How does a nanobody grip a surface where greasy side chains lie among charged ones? The site here, on an integrase from Clostridium (possibly a single domain of it), mixes both across helix, strand and loops. Burying hydrocarbon is generally favorable, but a polar group covered along with it loses water and needs a new partner.

Target sequence: MPIVIGKEKDDDDRLYVTFNYTHDRVERIKRIEGHKWNAIKKHWSIPNNREAIDKIVLTFYDEEVMLDASLI

Starting nanobody: QVQLVESGGGLVQAGGSLRLSCAASGRSFGALGMGWFRQAPGKEREFVAAIILVPGRDYYADSVKGRFTISRDNAKNTVYLQMNSLKPEDTAVYYCAATNRTSRRGGPEEKYAYWGQGTQVTVSS

In silico complex, binder last:
């Protein structure tokens, strides 16, 4: 399953990041400056900017990364 | 939404050069990859070139390798297609396209979700 990035509802300054859990994926998401765990929605979040998206793509270089329709 | 605007088309003599531009408009994040397709009269739209925007890998159709170069402005969601040594068979409407997923293959047009309006390139003999 791909790494999916989309708009965080009700927080214009954040993007959500979702994936099926693996220890490696969690360790990689933690390399993104400004990462946070959203305990209410139970997903990761990152700053809402292109630099953060680019860092996800570089860090998850061996996986498929997809932008959700909410970003489009 | 990703909105794509092509520019730089026109009429050029065989052997000449043109540079096409494709800009994502507005405040969208743009895409994870962008490419160029072309459609000549009476023919199917065909792949020309693509770039994965980070880390900046590029791909070309065999018919344009060595003559065309795709590139990106480092600061913007804008890609360019530098077309050198143009031939009459390069005459077509050129379309910019964008994808919302990373793919290691430039390729089939079904992977591209967003399309520009096209710009005409005409190469006279």

All structures and mutation effects below are computed, and none is measured. Residues are numbered sequentially along each chain, without an antibody numbering scheme.

At the start, the binder's CDR1 loop sets F29 and L32 against the target, while V54 and P55 of CDR2 meet target L58. In CDR3, N100 and T102 hydrogen-bond to the backbone of the target's V65–L67 strand, and R101 forms a salt bridge with target E64.

## Round 1

Are A31W, V54I, R101I and T102K together predicted to improve or worsen binding? They worsen it greatly, and the starting design remains the running best.

The variant has no reliable docked position, so only the old contacts offer clues. Binder A31 bonds through its backbone to target R50, V54 rests against target D54 and L58, R101 pairs with target E64, and T102 bonds to target V65. Larger side chains may crowd the site, but no single mutation can be blamed.

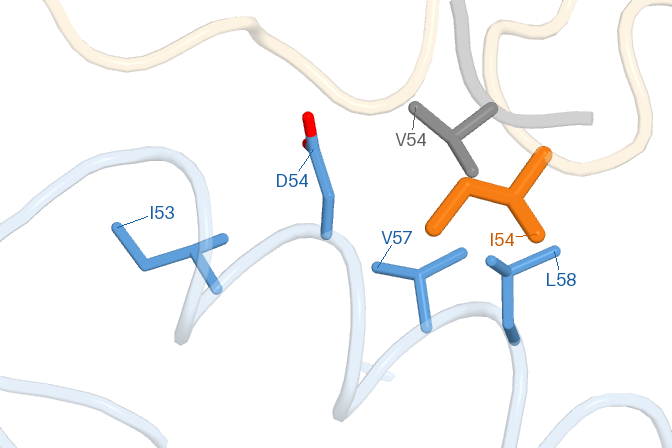
V54I laid onto the earlier pose near target D54, V57 and L58, with the old side chain gray, the new one orange and target residues blue. Each close-up shows one of several predicted models, with close polar atoms joined by dashes; the text counts only contacts that most of the models share.

## Round 2

Would ordering L32P give a better predicted binder than the running best? No, a far worse one.

Binder L32 in CDR1 covers target V65 and L67, and with proline the complex cannot be placed with confidence. Proline has less reach, lacks a backbone NH and restricts the loop, so the likely cost is lost hydrophobic contact, a distorted CDR1, or both.

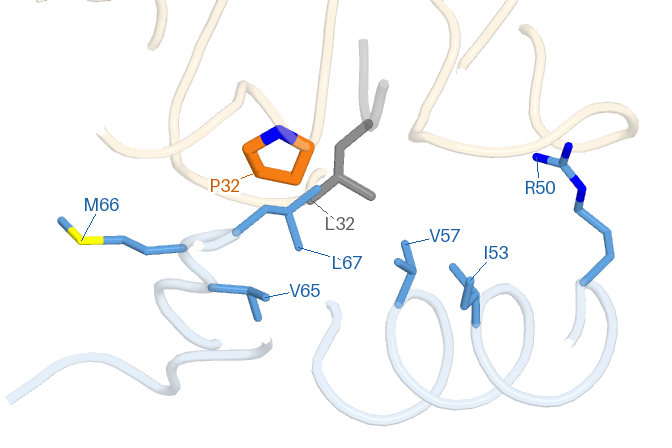
L32P with target I53, V57, V65 and L67.

## Round 3

Is it true that F29Y would leave predicted binding unaffected? Yes, essentially, so F29 stays.

Both rings lie against target N49, R50, I53 and L71. Tyrosine adds hydrogen bonds to the side chain and backbone of target N48, but these may only repay the cost of taking its hydroxyl out of water.

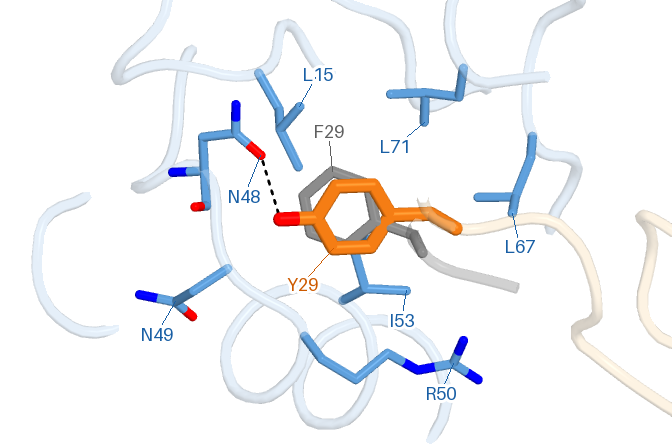
F29Y with target N48, N49, R50, I53 and L71.

## Round 4

Is F29I likely to strengthen binding? No, it is predicted to weaken it severely.

The contacts of binder F29 give way to an uncertain pose. Isoleucine is hydrophobic too, but shorter and branched near the backbone. Since tyrosine is tolerated, this spot probably needs the reach and flat face of an aromatic ring.

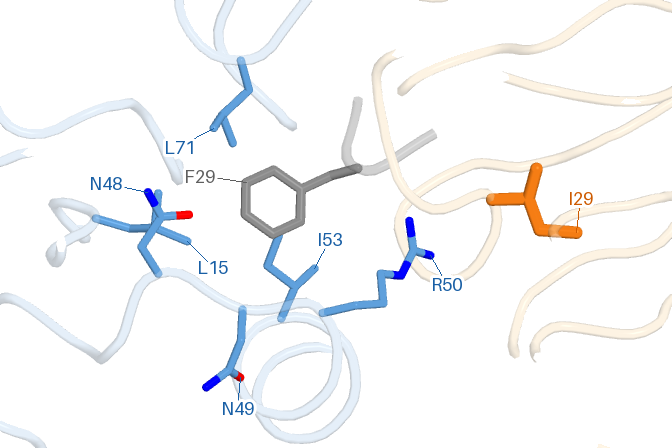
F29I laid onto the earlier pose near target N49, R50, I53 and L71.

## Round 5

True or false: F29Y, L32F, R101A and R104K together would favor binding. False; they are predicted to disfavor it strongly and are dropped.

No dependable pose emerges. F29Y is neutral alone, so suspicion falls on the others or the combination. Binder F32 may be too bulky against target V65 and L67, and A101 cannot reproduce arginine's contacts with target E64 and M66. Binder R104 only grazes target Y61 to begin with.

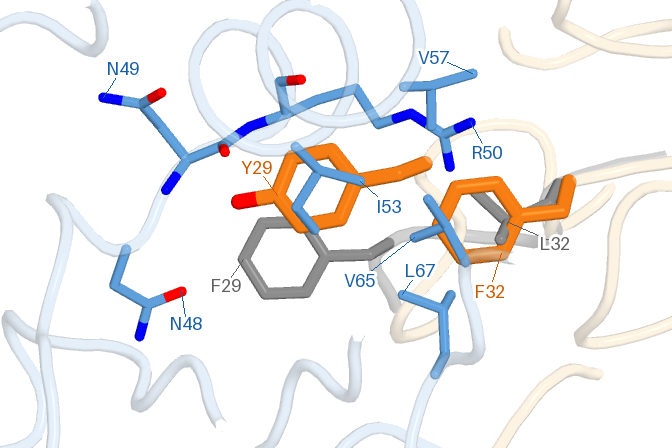
F29Y and L32F laid onto the earlier pose near target R50, I53, V65 and L67.

## Round 6

Is S103T expected to enhance or reduce affinity? It is expected to enhance it, and the variant becomes the running best.

Neither side chain at this CDR3 position keeps steady contact with the target. Elsewhere, binder N100 settles against target L67, T102 against target V65, and K111 gains a salt bridge with target E64, while L32 loses touch with target V65. Threonine's extra methyl may bias the loop's shape, an indirect effect that the contacts do not prove.

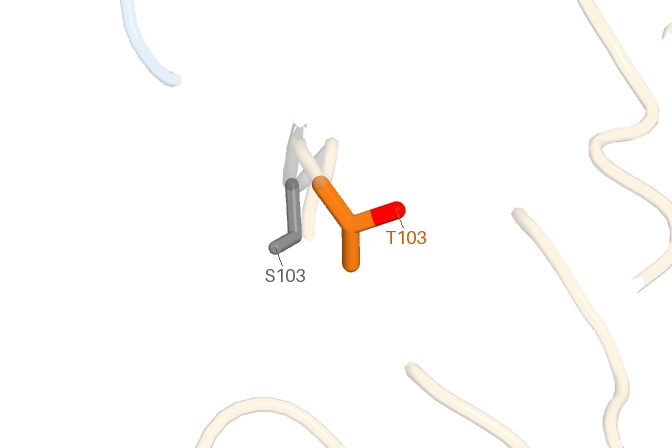
S103T, with no target residue close enough to be drawn.

## Round 7

Do G30S, R101I, T102A and K111L improve or worsen modelled binding? They worsen it sharply, so the running best stands.

The variant finds no convincing placement. Binder R101 and K111 both pair with target E64, and replacing them together may leave that acid without a partner. Binder T102 also gives up the hydroxyl that bonds to target V65, and G30, at the fringe of target L71 and I72, loses flexibility. These effects cannot be separated.

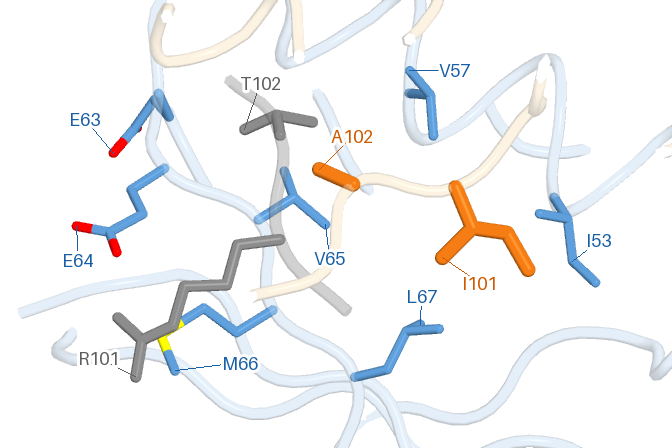
T102A and R101I with target V57, E64, V65 and M66.

## Round 8

Would P55I, R101W and A113I together make a better predicted binder? Yes, a far better one, and it becomes the running best.

Binder P55 only brushes target L58, whereas I55 lies against target V57 and Y61. W101 gives up the salt bridge but stays against target E64 and M66 and reaches target P2. I113 meets target I72, where alanine has no lasting contact. Smaller contacts shift too, with binder L32 now covering target V57 and V65.

Added nonpolar contact plausibly explains the gain, though the three mutations share the credit. Position 101 evidently does not need a positive charge.

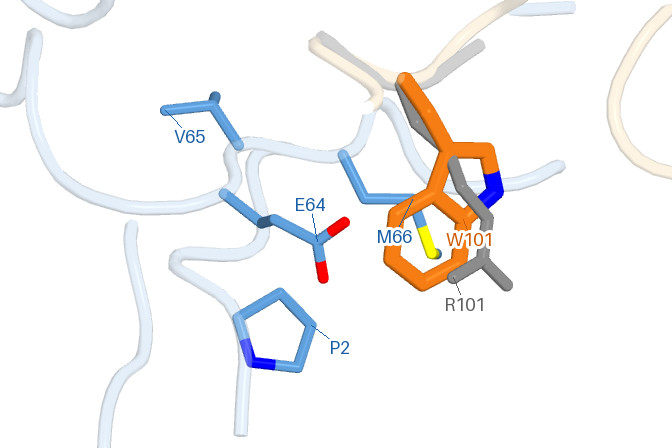
R101W with target P2, E64 and M66.

## Round 9

Would S28G leave computed binding unaffected? Yes, essentially, and S28 is kept.

This CDR1 residue hydrogen-bonds to target R50 through its backbone. Glycine makes the same bond, which suggests that the serine side chain contributes little.

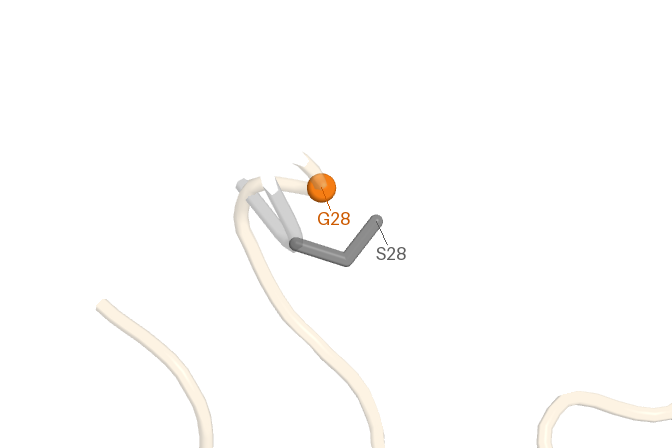
S28G, with no target residue close enough to be drawn.

## Round 10

Is W101F likely to strengthen binding? No, it is predicted to weaken it, so W101 stays.

Binder F101 still touches target E64 and M66 but no longer reaches target P2. Gains by binder F29 and V54 elsewhere do not make up the difference. The larger indole of tryptophan seems to span this patch better.

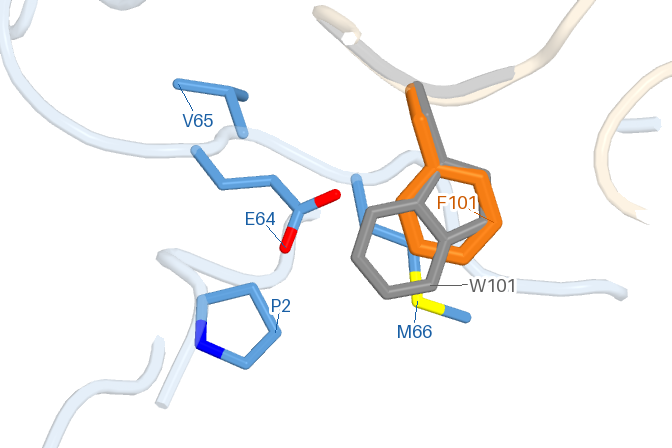
W101F with target P2, E64 and M66.

## Round 11

True or false: relative to the running best, R57K would favor binding. False; predicted binding is about the same, and R57 remains.

Binder R57 in CDR2 only skims target Y61, and lysine makes no persistent contact. The swap keeps the charge and apparently has little to lose.

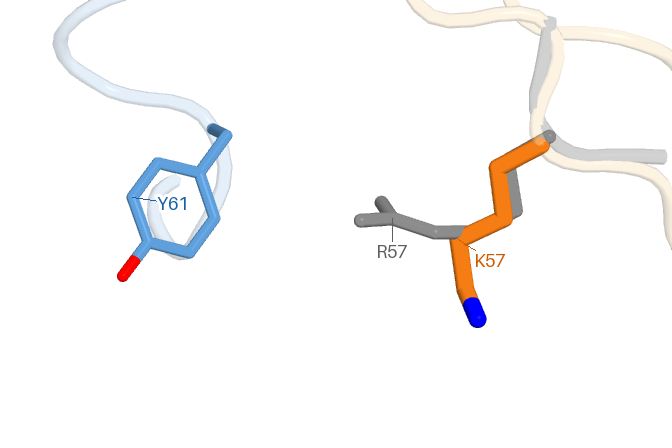
R57K with target Y61.

## Round 12

Is A31I expected to raise or lower affinity? It is expected to raise it, giving a new running best.

Binder residue 31 keeps its backbone bond to target R50 and gains no contact of its own. Nearby, binder F29 gains contact with target N49, I53 and L71. Isoleucine may help hold CDR1 in a shape that seats the ring.

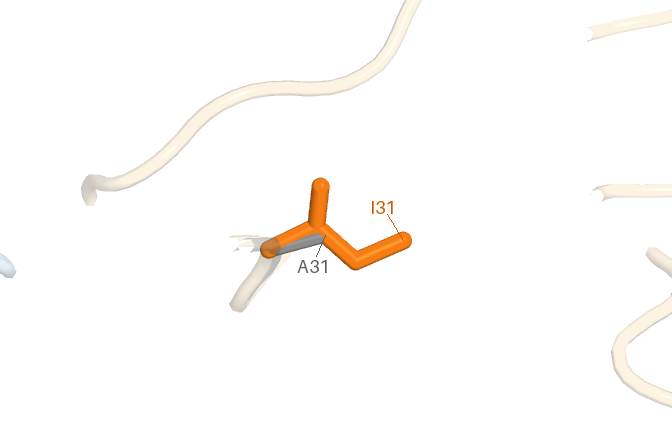
A31I, with no target residue close enough to be drawn.

## Round 13

Are I31L, N100S and T102I predicted to improve or worsen binding? They worsen it greatly and are discarded.

Binder L31 still bonds to target R50. S100 and I102 keep their backbone pairing with target L67 and V65, but lose the side-chain hydrogen bonds to that strand. Binder I55 also leaves target Y61, R104 loses a bond to target D62, and K111 loses its salt bridge with target E64. A less well seated CDR3 is a plausible cause, though no mutation is isolated.

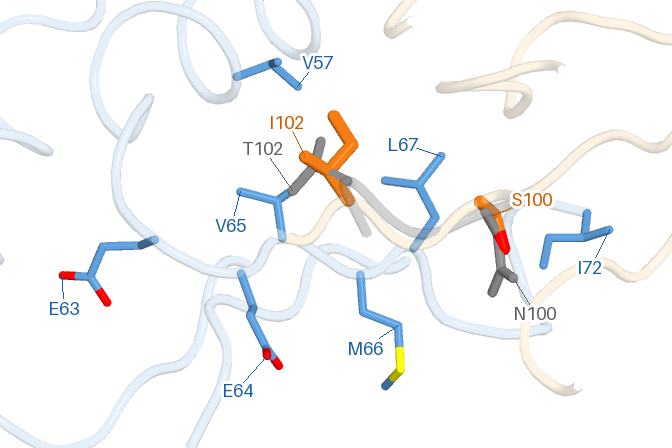
N100S and T102I with target V57, V65, L67 and I72.

## Round 14

Would ordering I55Q, N100G, W101I and R104Q give a better predicted binder? No, a far worse one, so the running best is unchanged.

The nanobody shifts on the target. Binder Q55 loses the contacts with target V57 and Y61, and G100 no longer hydrogen-bonds to target L67. I101 moves to target I53 and L67, away from tryptophan's patch, while Q104 lets go of target D62 and E64. Even binder F29 loses some of its hold. Too many supports probably go at once.

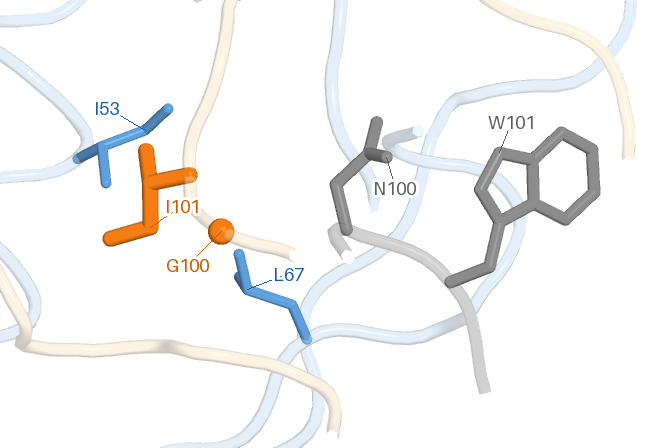
W101I and N100G near target I53 and L67, with the old binder laid onto the new pose.

## Round 15

Is it true that T102A, G106M, G107S and P108I would leave binding unaffected? No, predicted binding rises, and this becomes the running best.

Binder A102 loses threonine's side-chain bond to target V65 and its contact with target V57, but keeps the backbone pairing. Binder T103 now hydrogen-bonds to target E64, while the K111 salt bridge disappears. Positions 106 to 108 make no steady target contact before or after, so they may act through loop shape; the contacts do not settle the cause.

The hydroxyl at 102 is dispensable here, a warning against blaming its loss alone in rounds 7 and 13.

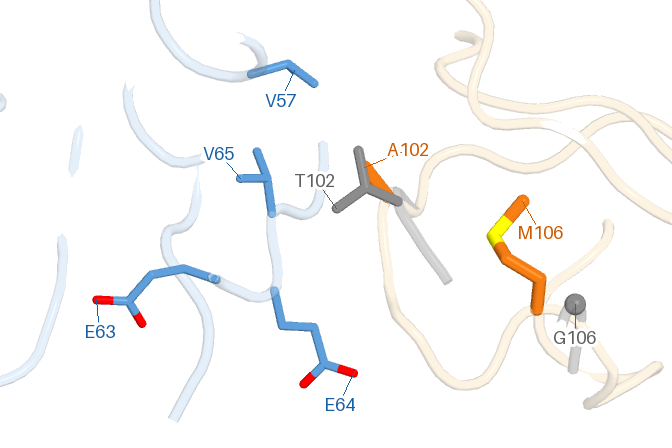
T102A and G106M with target V57, E64 and V65.

## Round 16

Are F29T, L32R, I52L and R57A likely to strengthen binding? No, they are predicted to weaken it severely and are not kept.

No trustworthy pose remains. Binder T29 lacks the ring that covers target I53 and L71, and R32 puts a charge where leucine meets target V57, V65 and L67. Binder I52 only brushes target V57, while R57 bonds to the backbone of target Y61. Rounds 2 and 4 make the CDR1 mutations the likelier causes.

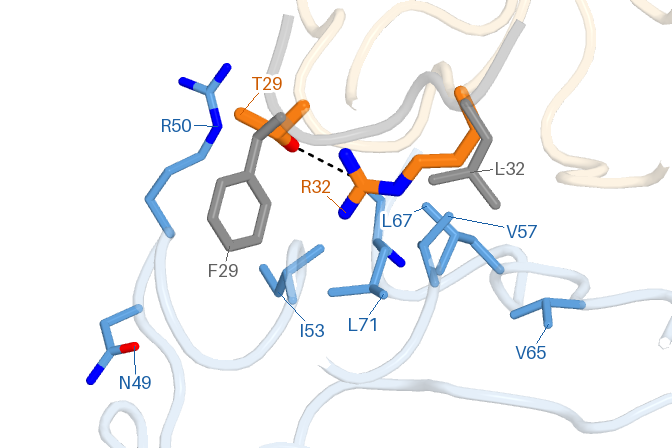
F29T and L32R with target I53, V57, V65, L67 and L71.

## What the target wants

The overall best design comes from round 15 and is predicted to bind far better than the start. It carries A31I, P55I, R101W, T102A, S103T, G106M, G107S, P108I and A113I.

Final nanobody: QVQLVESGGGLVQAGGSLRLSCAASGRSFGILGMGWFRQAPGKEREFVAAIILVIGRDYYADSVKGRFTISRDNAKNTVYLQMNSLKPEDTAVYYCAATNWATRRMSIEEKYIYWGQGTQVTVSS

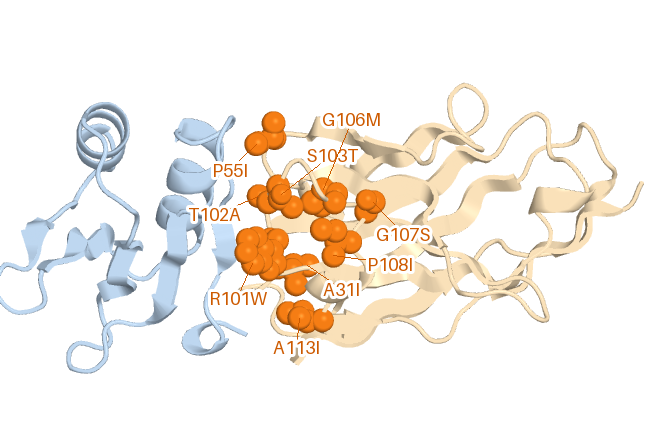
The final complex, with the target pale blue, the binder pale orange and side chains that differ from the start as orange spheres.

The predictions favor broad hydrophobic coverage. Binder position 29 wants an aromatic ring against target N49, R50, I53 and L71, and leucine at 32 suits target V57, V65 and L67. At 101, tryptophan spans target P2, E64 and M66 and does better than phenylalanine. Binder V54, I55 and I113 extend the coverage to target L58, Y61 and I72, though none is tested alone.

The favored polar contacts largely involve backbone: CDR1 bonds to target R50, and binder N100 and A102 pair with target L67 and V65. Target E64 can be met by binder T103 without a salt bridge. Threonine at 103 and isoleucine at 31 each help on their own, probably by shaping their loops.

The predictions argue against removing the ring at 29, placing proline at 32 or shrinking W101. With less certainty, because these changes come only in groups, they also argue against a charge at 32 and against replacing N100.